The target is a YbaB/EbfC family nucleoid-associated protein from Aestuariivivens sediminis.

Target sequence: MFGDMMSMMGKLKETQKKVEETKRCLDTISINALSDDGNIKITITANRIIKDIDINDSLLQDKVQLEKDLIFTLNKAIEQATKVNETELAAVAKEGLPNIPGLDMFK

Starting minibinder: GPEFDFSDEESLRAFLRELIDHVMAFAAVVAENNGGKFSDEIKEILDRLEEIKDDDDEDPPEKGDRVGRLVEKLLKAIFA

Predicted structure:
């Protein structure tokens, strides 16, 4: 029936708006990633924008170790931010699916 | 009565076009989370929906059934 399909279209429109709003809100979610020894802290948003890098002065005298620890910590930060991003957006997008009428309207 | 059992064909076709447009816009928004890429399965479903949107030869009740099944497949594929 048209009513079920209209309800489905309305739910899809609402869900799309919520996903778009959540994408913007992810800029306000910050994640801290630490190197194993805690000498590097990277602050990154859930949209993978790096806000801050804090390097302990002890690493400034060992360029090779600094570069290795920084690469590791950056990749860790990106992975953590990506997990938060995908979890939040998937959750918002899935909220509408179980209750979308019209998917069964032709049974 | 009997007029309630018969949809205006033009209005039904217009509604199905609009529904397909919204479904495709929704898929595009979700794909931006995945780097703007669709799987081959999702691409195939979207292509079929676009073909249906442009095909005015099919009876609207049958067209509506095909659209509904494709939308269900699409949403399952997106969130699988």
């Amino acid at each position: 029936m048209f009513g079920d399909m209209m309800s489905m279209m309305g739910k899809l429109k609402e869900t799309q708006k919520k996903v778009e709003e959540t994408k913007r809100c992810l800029d306000t979610i910050s994640i801290n990633a630490l190197s194993d020894d805690g000498n590097i802290k990277i602050t990154i948003t859930a949209n993978r924008i790096i806000k801050d890098i804090d390097i302990n002065d002890s690493l400034l005298q060992d360029k090779v170790q600094l570069e290795k620890d920084l690469i590791f910590t950056l990749n860790k930060a990106i992975e953590q931010a990506t997990k938060v991003n995908e979890t939040e957006l998937a959750a918002v997008a899935k909220e509408g699916l179980p209750n979308i009428p019209g998917l069964d309207m032709f049974k | 009565g009997p007029e309630f059992d018969f949809s205006d064909e033009e209005s039904l076709r217009a509604f199905l076009r609009e529904l397909i447009d919204h479904v495709m816009a929704f898929a595009a928004v979700v794909a931006e989370n995945n780097g703007g890429k669709f799987s081959d399965e999702i691409k195939e479903i979207l292509d079929r929906l676009e073909e249906i949107k442009d095909d005015d030869d099919e009876d609207p009740p049958e067209k509506g059934d095909r659209v509904g099944r494709l939308v269900e497949k699409l949403l399952k594929a997106i969130f699988a």

Every structure and binding outcome here is computed rather than measured.

## Variant 1: L16A

Binder Leu16, in helix 1, rests against target Met5. What happens to binding with L16A?

It likely goes down, and the starting design remains the incumbent. No reliable bound arrangement emerges. Alanine is probably too short to cover the methionine as leucine does.

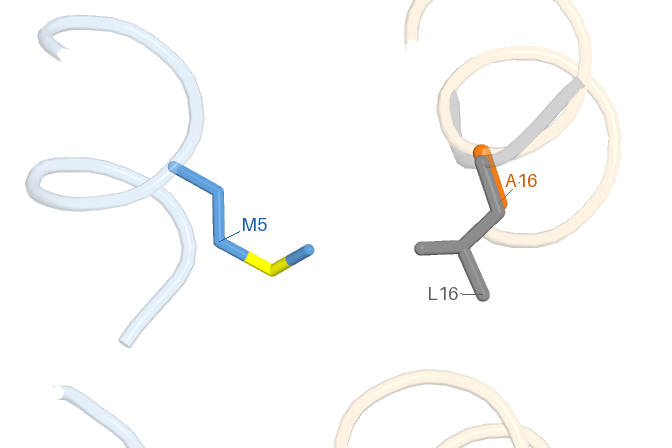
L16A overlaid on the earlier pose near target Met5, with the old side chain gray, the new one orange and target residues blue. These views use one predicted model apiece and draw its polar contacts as dashes; some don't hold up in repeat predictions, and the text doesn't count them.

## Variant 2: H22Y+F79W

Binder His22, in helix 1, touches target Met9 and hydrogen-bonds to Lys13. Binder Phe79, in helix 3, meets target Ala93, Lys94 and Leu97. How would a binder carrying H22Y+F79W fare?

Likely worse than the incumbent, which stays. Its placement is uncertain. The larger rings may fit poorly, but neither can be blamed separately.

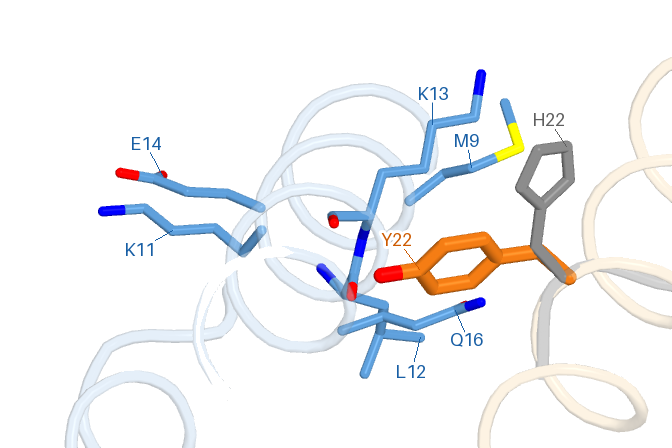
H22Y overlaid on the earlier pose, near target Met9, Leu12, Lys13 and Gln16.

## Variant 3: V23I+A25D+F26A

In binder helix 1, Val23 grazes target Leu12, Ala25 grazes target Gln16, and Phe26 lies against both and target Thr15. Would V23I+A25D+F26A outcompete the incumbent?

No, plausibly it would lose, so it is dropped. No dependable complex is predicted. Losing the aromatic ring is a reasonable suspect, though the other changes could contribute.

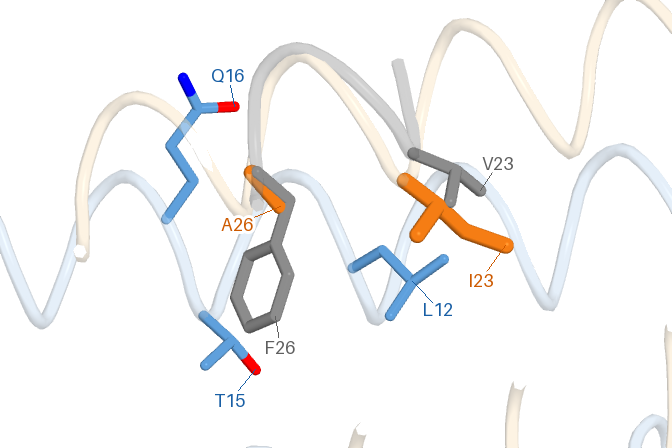
F26A and V23I beside target Leu12, Thr15 and Gln16.

## Variant 4: L19A

Binder Leu19, in helix 1, sits among target Met5, Met8 and Met9. Put plainly, does L19A help or harm?

Neither, by prediction, and the incumbent stays. Of those methionines, alanine reaches only Met9. Elsewhere, binder Lys76 gains target Phe106, while binder Glu32 loses its salt bridge to target Lys23. A small nonpolar residue apparently suffices here.

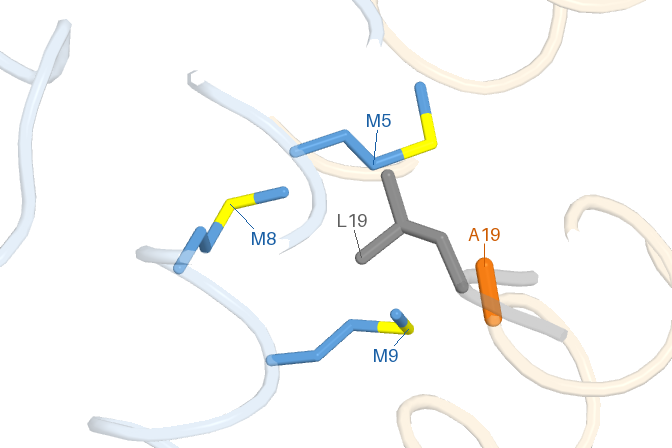
L19A among target Met5, Met8 and Met9.

## Variant 5: F15L+L19S+E32Q+V71W

Binder Phe15 and Leu19 together cover target Phe2, Met5, Met6, Met8 and Met9. Binder Glu32 pairs with target Lys23, and binder Val71, in helix 3, meets target Met8 and Leu103. Does F15L+L19S+E32Q+V71W disrupt association?

Yes, association is predicted to weaken, and the changes are discarded. The binder cannot be placed reliably. Reshaping a hydrophobic patch while removing a charge pair offers several possible causes.

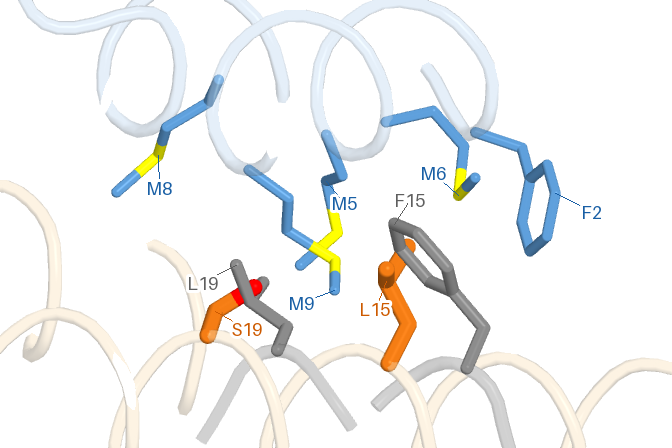
F15L and L19S near target Phe2, Met5, Met6, Met8 and Met9.

## Variant 6: F26E+E32R+V71T+F79L

Binder Phe26, Val71 and Phe79 make nonpolar contacts that include target Leu12, Met8 and Leu97, respectively, while binder Glu32 pairs with target Lys23. What does F26E+E32R+V71T+F79L do to binding?

It likely goes down, leaving the incumbent in place. With no trustworthy complex, the reasons are conjecture: glutamate is costly to bury beside a leucine, and arginine could repel the lysine.

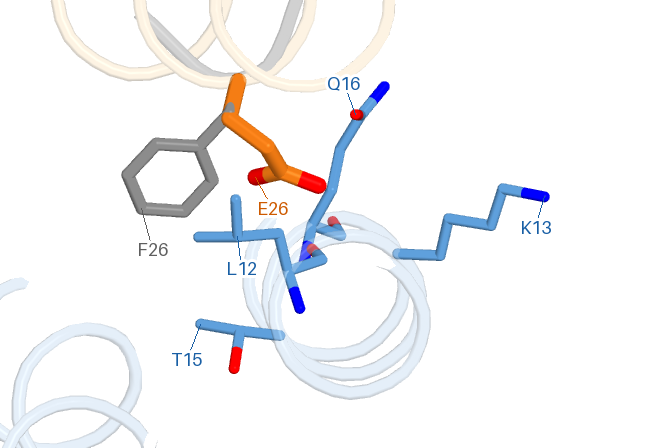
F26E overlaid on the earlier pose, near target Leu12, Lys13, Thr15 and Gln16.

## Variant 7: H22L+F26Y

Binder His22 contacts target Met9 and Lys13, and binder Phe26 contacts target Leu12, Thr15 and Gln16. Were the binder to carry H22L+F26Y, how would it fare?

Likely on par with the incumbent, which is retained. The leucine meets target Leu12 and Lys13 without histidine's hydrogen bond, and the tyrosine spans target Leu12, Ala93 and Leu97. Gains and losses seem to cancel.

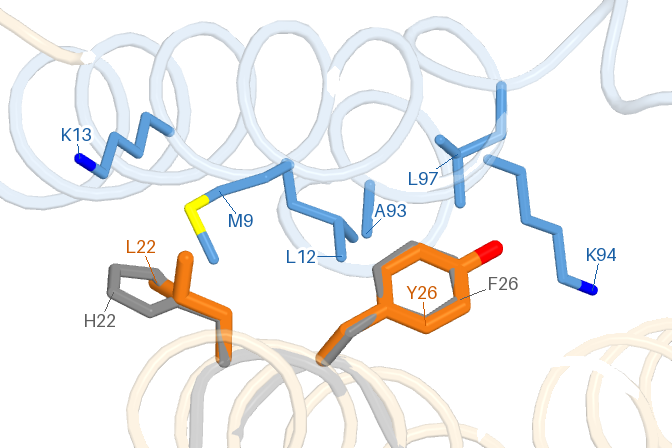
F26Y and H22L near target Leu12, Lys13, Ala93 and Leu97, with the old binder overlaid on the new pose.

## Variant 8: F15I

Binder Phe15, in helix 1, nestles among target Phe2, Met5, Met6 and Met9. Would F15I outcompete the incumbent?

No, it is expected to lose, so phenylalanine stays. The bound geometry is unresolved. Methionines pack well around aromatic rings, and the smaller, branched isoleucine probably cannot supply that broad surface.

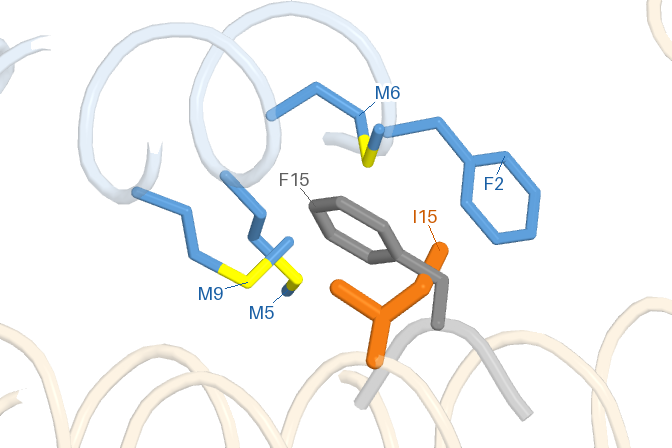
F15I among target Phe2, Met5, Met6 and Met9.

## Variant 9: G35S+G68H

Binder Gly35, in a loop, has no lasting target contact, and binder Gly68, in helix 3, only brushes target Leu103 and Phe106. Does G35S+G68H help or harm?

It helps predicted binding and becomes the incumbent. The histidine reaches target Met5, while the serine stays unengaged. Some contacts lapse, including binder Glu32's salt bridge. Extra cover for the methionine may explain the gain, although neither change is tested alone.

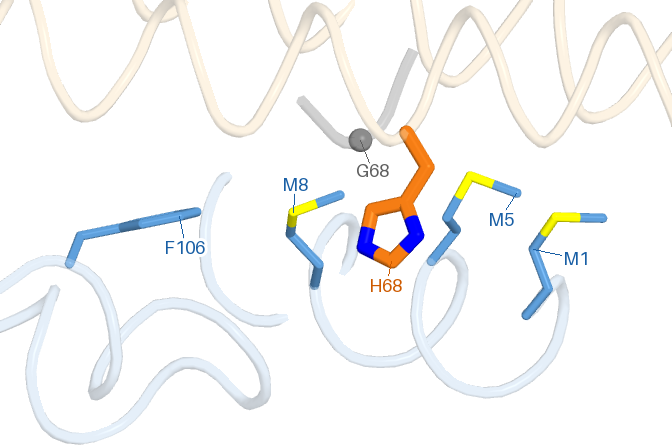
G68H near target Met1, Met5, Met8 and Phe106.

## Variant 10: F26Y

Binder Phe26 now lies against target Leu12 and Thr15. Does F26Y disrupt association?

No, modelled association is about the same, and the change is not kept. Tyrosine retains both contacts, adds target Ala93 and Leu97, and hydrogen-bonds to the Ala93 backbone. The cost of taking its hydroxyl out of water, or contacts lost elsewhere, may offset these additions.

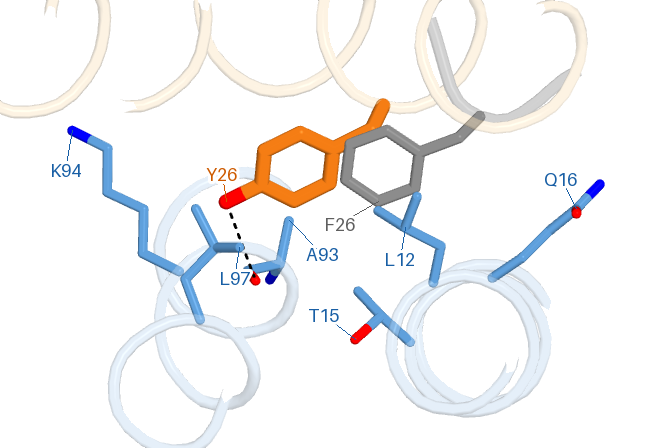
F26Y near target Leu12, Thr15, Ala93 and Leu97.

## Variant 11: L12I+H22L

In helix 1, binder Leu12 touches target Phe2, and binder His22 touches target Met9 and Lys13. What happens to binding with L12I+H22L?

It likely stays put, and the incumbent stands. Both new residues keep the old partners, and binder Leu22 adds target Leu12 and Gln16. Binder Val29, however, loses target Gln16 and Val19, so packing seems merely redistributed.

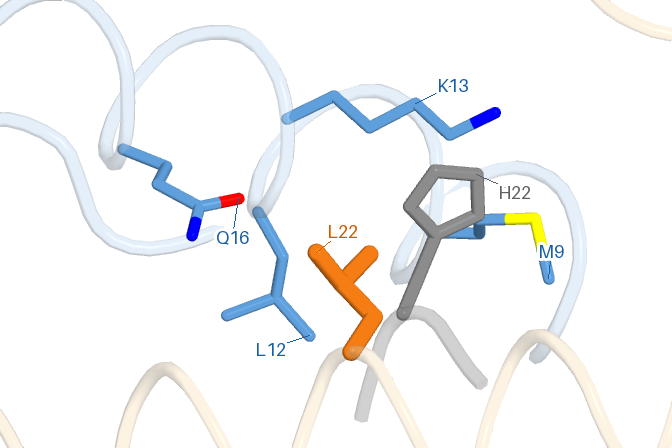
H22L beside target Met9, Leu12, Lys13 and Gln16.

## Variant 12: A25Q+F26Y+G64A+L75F

Binder Ala25 skims target Gln16, and binder Phe26 meets target Leu12 and Thr15. In binder helix 3, Gly64 lightly contacts target Met1, Phe2 and Met5, as Leu75 does target Met8 and Leu103. How would A25Q+F26Y+G64A+L75F fare?

Likely better than the incumbent, which it replaces. Glancing contacts firm up: glutamine with target Gln16, alanine with target Phe2, and phenylalanine with target Met8 and Leu103. Tyrosine again hydrogen-bonds to the target's Ala93 backbone. Since F26Y alone looks neutral, the gain probably needs the fuller packing from one or more of its companions.

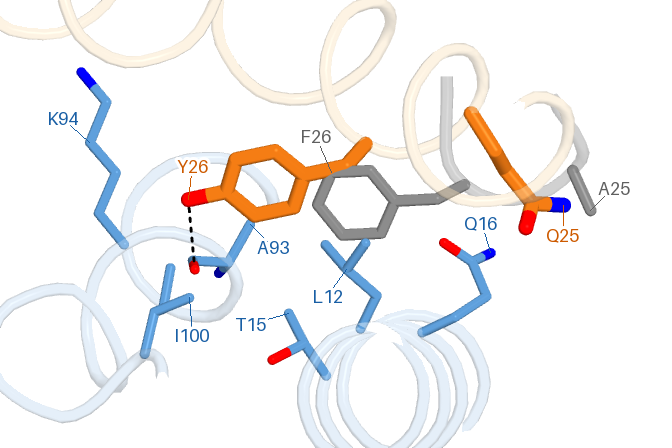
F26Y and A25Q near target Leu12, Thr15, Gln16 and Ala93.

## Variant 13: N33A

Binder Asn33, at the end of helix 1, now has no consistent target partner. Would N33A outcompete the incumbent?

Yes, plausibly it would, and it is carried forward. Alanine settles against target Leu89 and Ala90. Binder Glu32 regains its salt bridge to target Lys23, and binder Ser35 gains a backbone hydrogen bond with target Glu86. A small, nonpolar, helix-favoring residue may let this end seat more snugly.

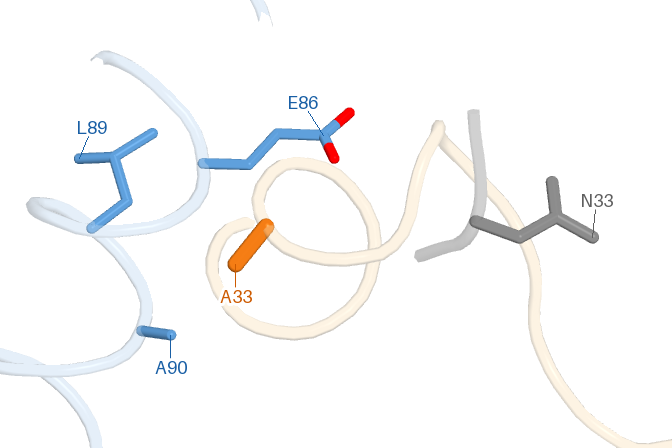
N33A near target Glu86, Leu89 and Ala90, with the old binder overlaid on the new pose.

## Variant 14: L12F+F15H+H22Q

Binder Leu12 meets target Phe2, binder Phe15 covers target Met5, Met6 and Met9, and binder His22 touches target Met9, Leu12 and Lys13. In plain terms, does L12F+F15H+H22Q help or harm?

It harms predicted binding greatly and is rejected. No credible docked structure results. A polar histidine among the methionines is a likely liability, consistent with the sensitivity seen in F15I, but its effect is not isolated.

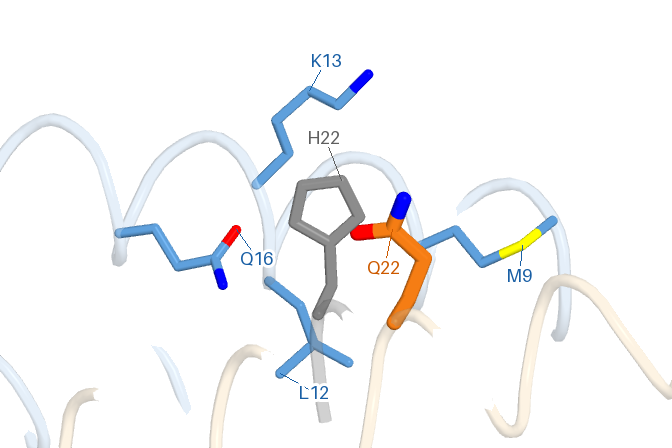
H22Q beside target Met9, Leu12, Lys13 and Gln16.

## Variant 15: F4T+L16A+H68N

Binder Phe4, in a loop, grazes target Met6 and Met9. Binder Leu16 and His68 both contact target Met5, and the histidine also meets target Met1. Does F4T+L16A+H68N disrupt association?

Yes, severely by prediction, so the incumbent holds. The new contacts cannot be read with confidence. L16A is already unfavorable alone in the starting design, and shrinking a second neighbor of target Met5 may compound the loss.

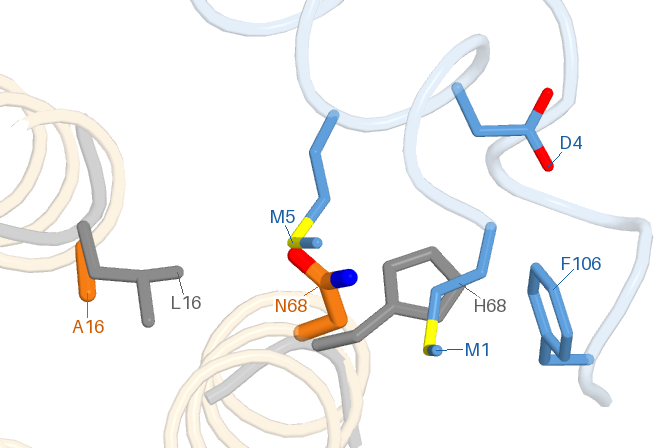
H68N and L16A overlaid on the earlier pose, near target Met1, Asp4, Met5 and Phe106.

## Variant 16: F6Q+A33G+K76L

Binder Phe6, in a loop, contacts target Phe2 and Met6, and binder Ala33 meets target Leu89 and Ala90. Binder Lys76, in helix 3, brushes target Phe106. What becomes of binding with F6Q+A33G+K76L?

It likely goes down, and none of the changes is kept. Glutamine finds no steady partner, and glycine only skims alanine's patch. These losses probably outweigh the leucine's new contact with target Leu103.

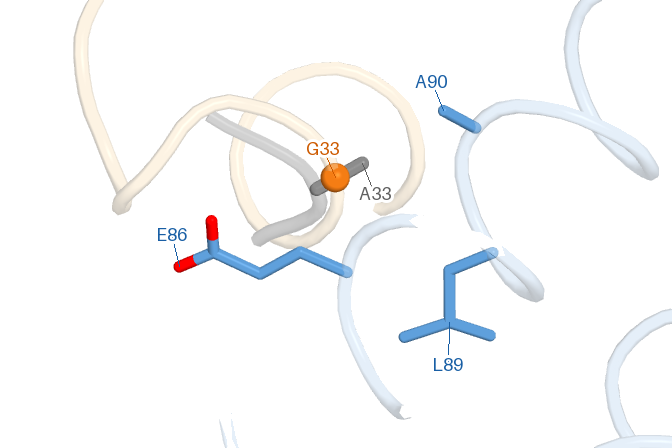
A33G beside target Glu86, Leu89 and Ala90.

## Variant 17: F4V+L19Q

Binder Phe4 lightly touches target Met6 and Met9, while binder Leu19 presses against target Met5 and Met9. Were the binder to carry F4V+L19Q, how would it fare?

Likely far worse than the incumbent, which stays. No convincing complex forms in the model. Because alanine is tolerated at binder position 19 in the starting design, polarity may matter more there than size, though F4V could share the blame.

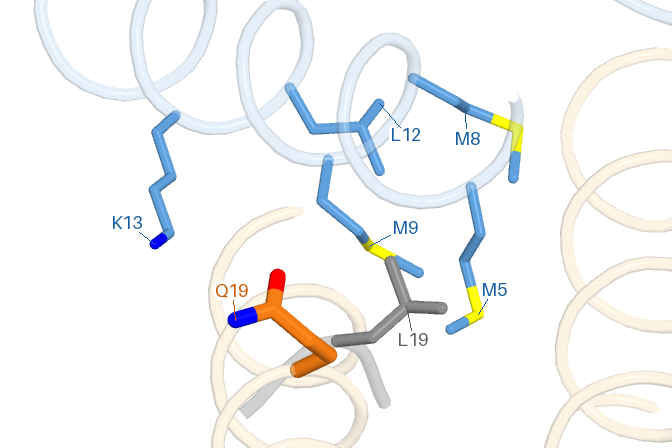
L19Q near target Met5, Met8, Met9, Leu12 and Lys13.

## Variant 18: F4W+A33N

Binder Phe4 sits at the fringe of target Met6 and Met9, and binder Ala33 rests on target Leu89 and Ala90. Would F4W+A33N outcompete the incumbent?

No, plausibly it would lose, and it is set aside. Tryptophan only grazes target Met6, and asparagine keeps just target Ala90. The polar links to target Lys23 and Glu86 vanish. This mirrors N33A, suggesting that the reversal accounts for at least part of the loss.

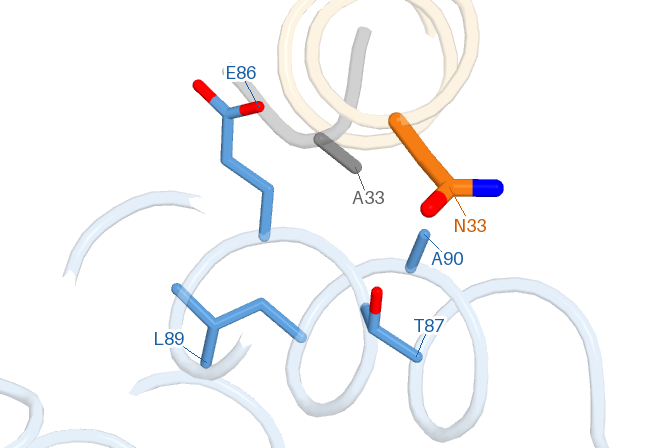
A33N beside target Glu86, Thr87, Leu89 and Ala90.

## Variant 19: A31K+F79A+A80D

Binder Ala31, in helix 1, and the terminal Ala80 have no stable target contacts, while binder Phe79 leans on target Lys94 and Leu97. Does A31K+F79A+A80D disrupt association?

No, association is predicted to improve, making this the incumbent. Neither new charge engages the target, and the alanine merely brushes target Leu97. Binder His68, Glu72 and Phe75 gain target Asp4, Met8 and Pro98, respectively, while binder Val71 loses target Met8. Helix 3 may settle differently, but the contacts do not clearly explain the gain.

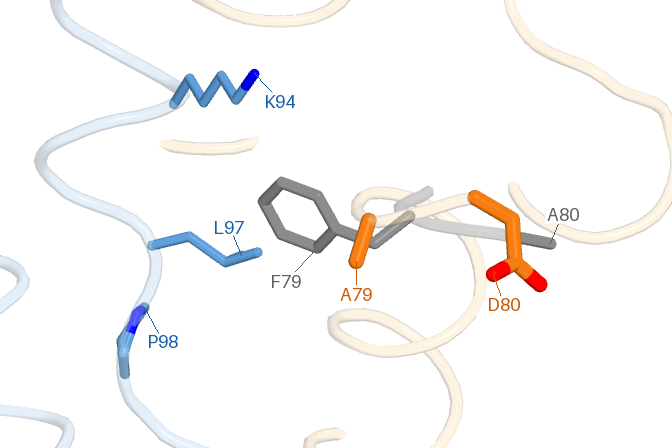
F79A and A80D near target Lys94, Leu97 and Pro98.

## What the predictions favor

The best design is variant 19, predicted to bind far better than the start. It carries A25Q+F26Y+A31K+N33A+G35S+G64A+G68H+L75F+F79A+A80D.

Its sequence: GPEFDFSDEESLRAFLRELIDHVMQYAAVVKEANSGKFSDEIKEILDRLEEIKDDDDEDPPEKADRVHRLVEKLFKAIAD

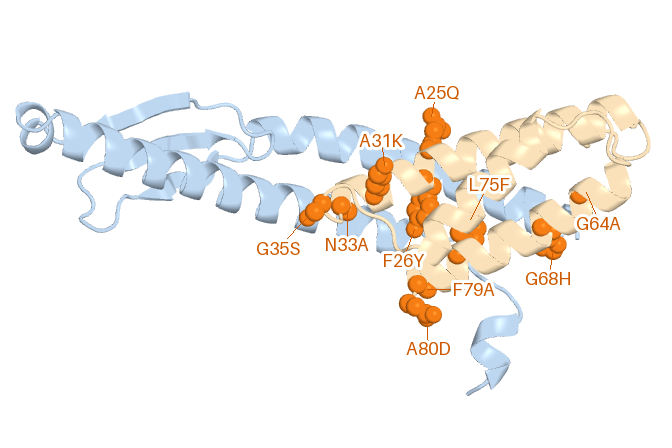
The whole final complex, with the target pale blue, the binder pale orange and side chains that differ from the start as orange spheres.

The predictions chiefly favor hydrophobic cover for target Phe2, Met5, Met6 and Met9, supplied by binder Phe6, Leu12, Phe15, Leu16 and Leu19. Single changes support phenylalanine at binder position 15 and leucine at 16, while 19 tolerates alanine in the starting design. On binder helix 3, Ala64 and His68 extend this cover, and Phe75 reaches from target Met8 and Leu12 to Leu97, Pro98 and Ile100, though each arrives alongside other changes.

Farther along helix 1, binder position 22 accepts histidine or leucine, and 26 suits either phenylalanine or tyrosine against target Leu12. Binder Gln25 lies against target Gln16. Binder position 33 favors alanine against target Leu89 and Ala90, flanked by polar links from binder Glu32 to target Lys23 and from binder Ser35 to target Glu86. A large ring at binder position 79 appears dispensable.

Variants that put polar side chains at binder positions 6, 15 or 19, remove the ring at 26 or shorten Leu16 are all predicted to lose, although most carry several changes. Extra contacts or a new hydrogen bond do not by themselves ensure better predicted binding. The predictions favor keeping the methionine-rich patch covered while fitting the surrounding side chains to the space available.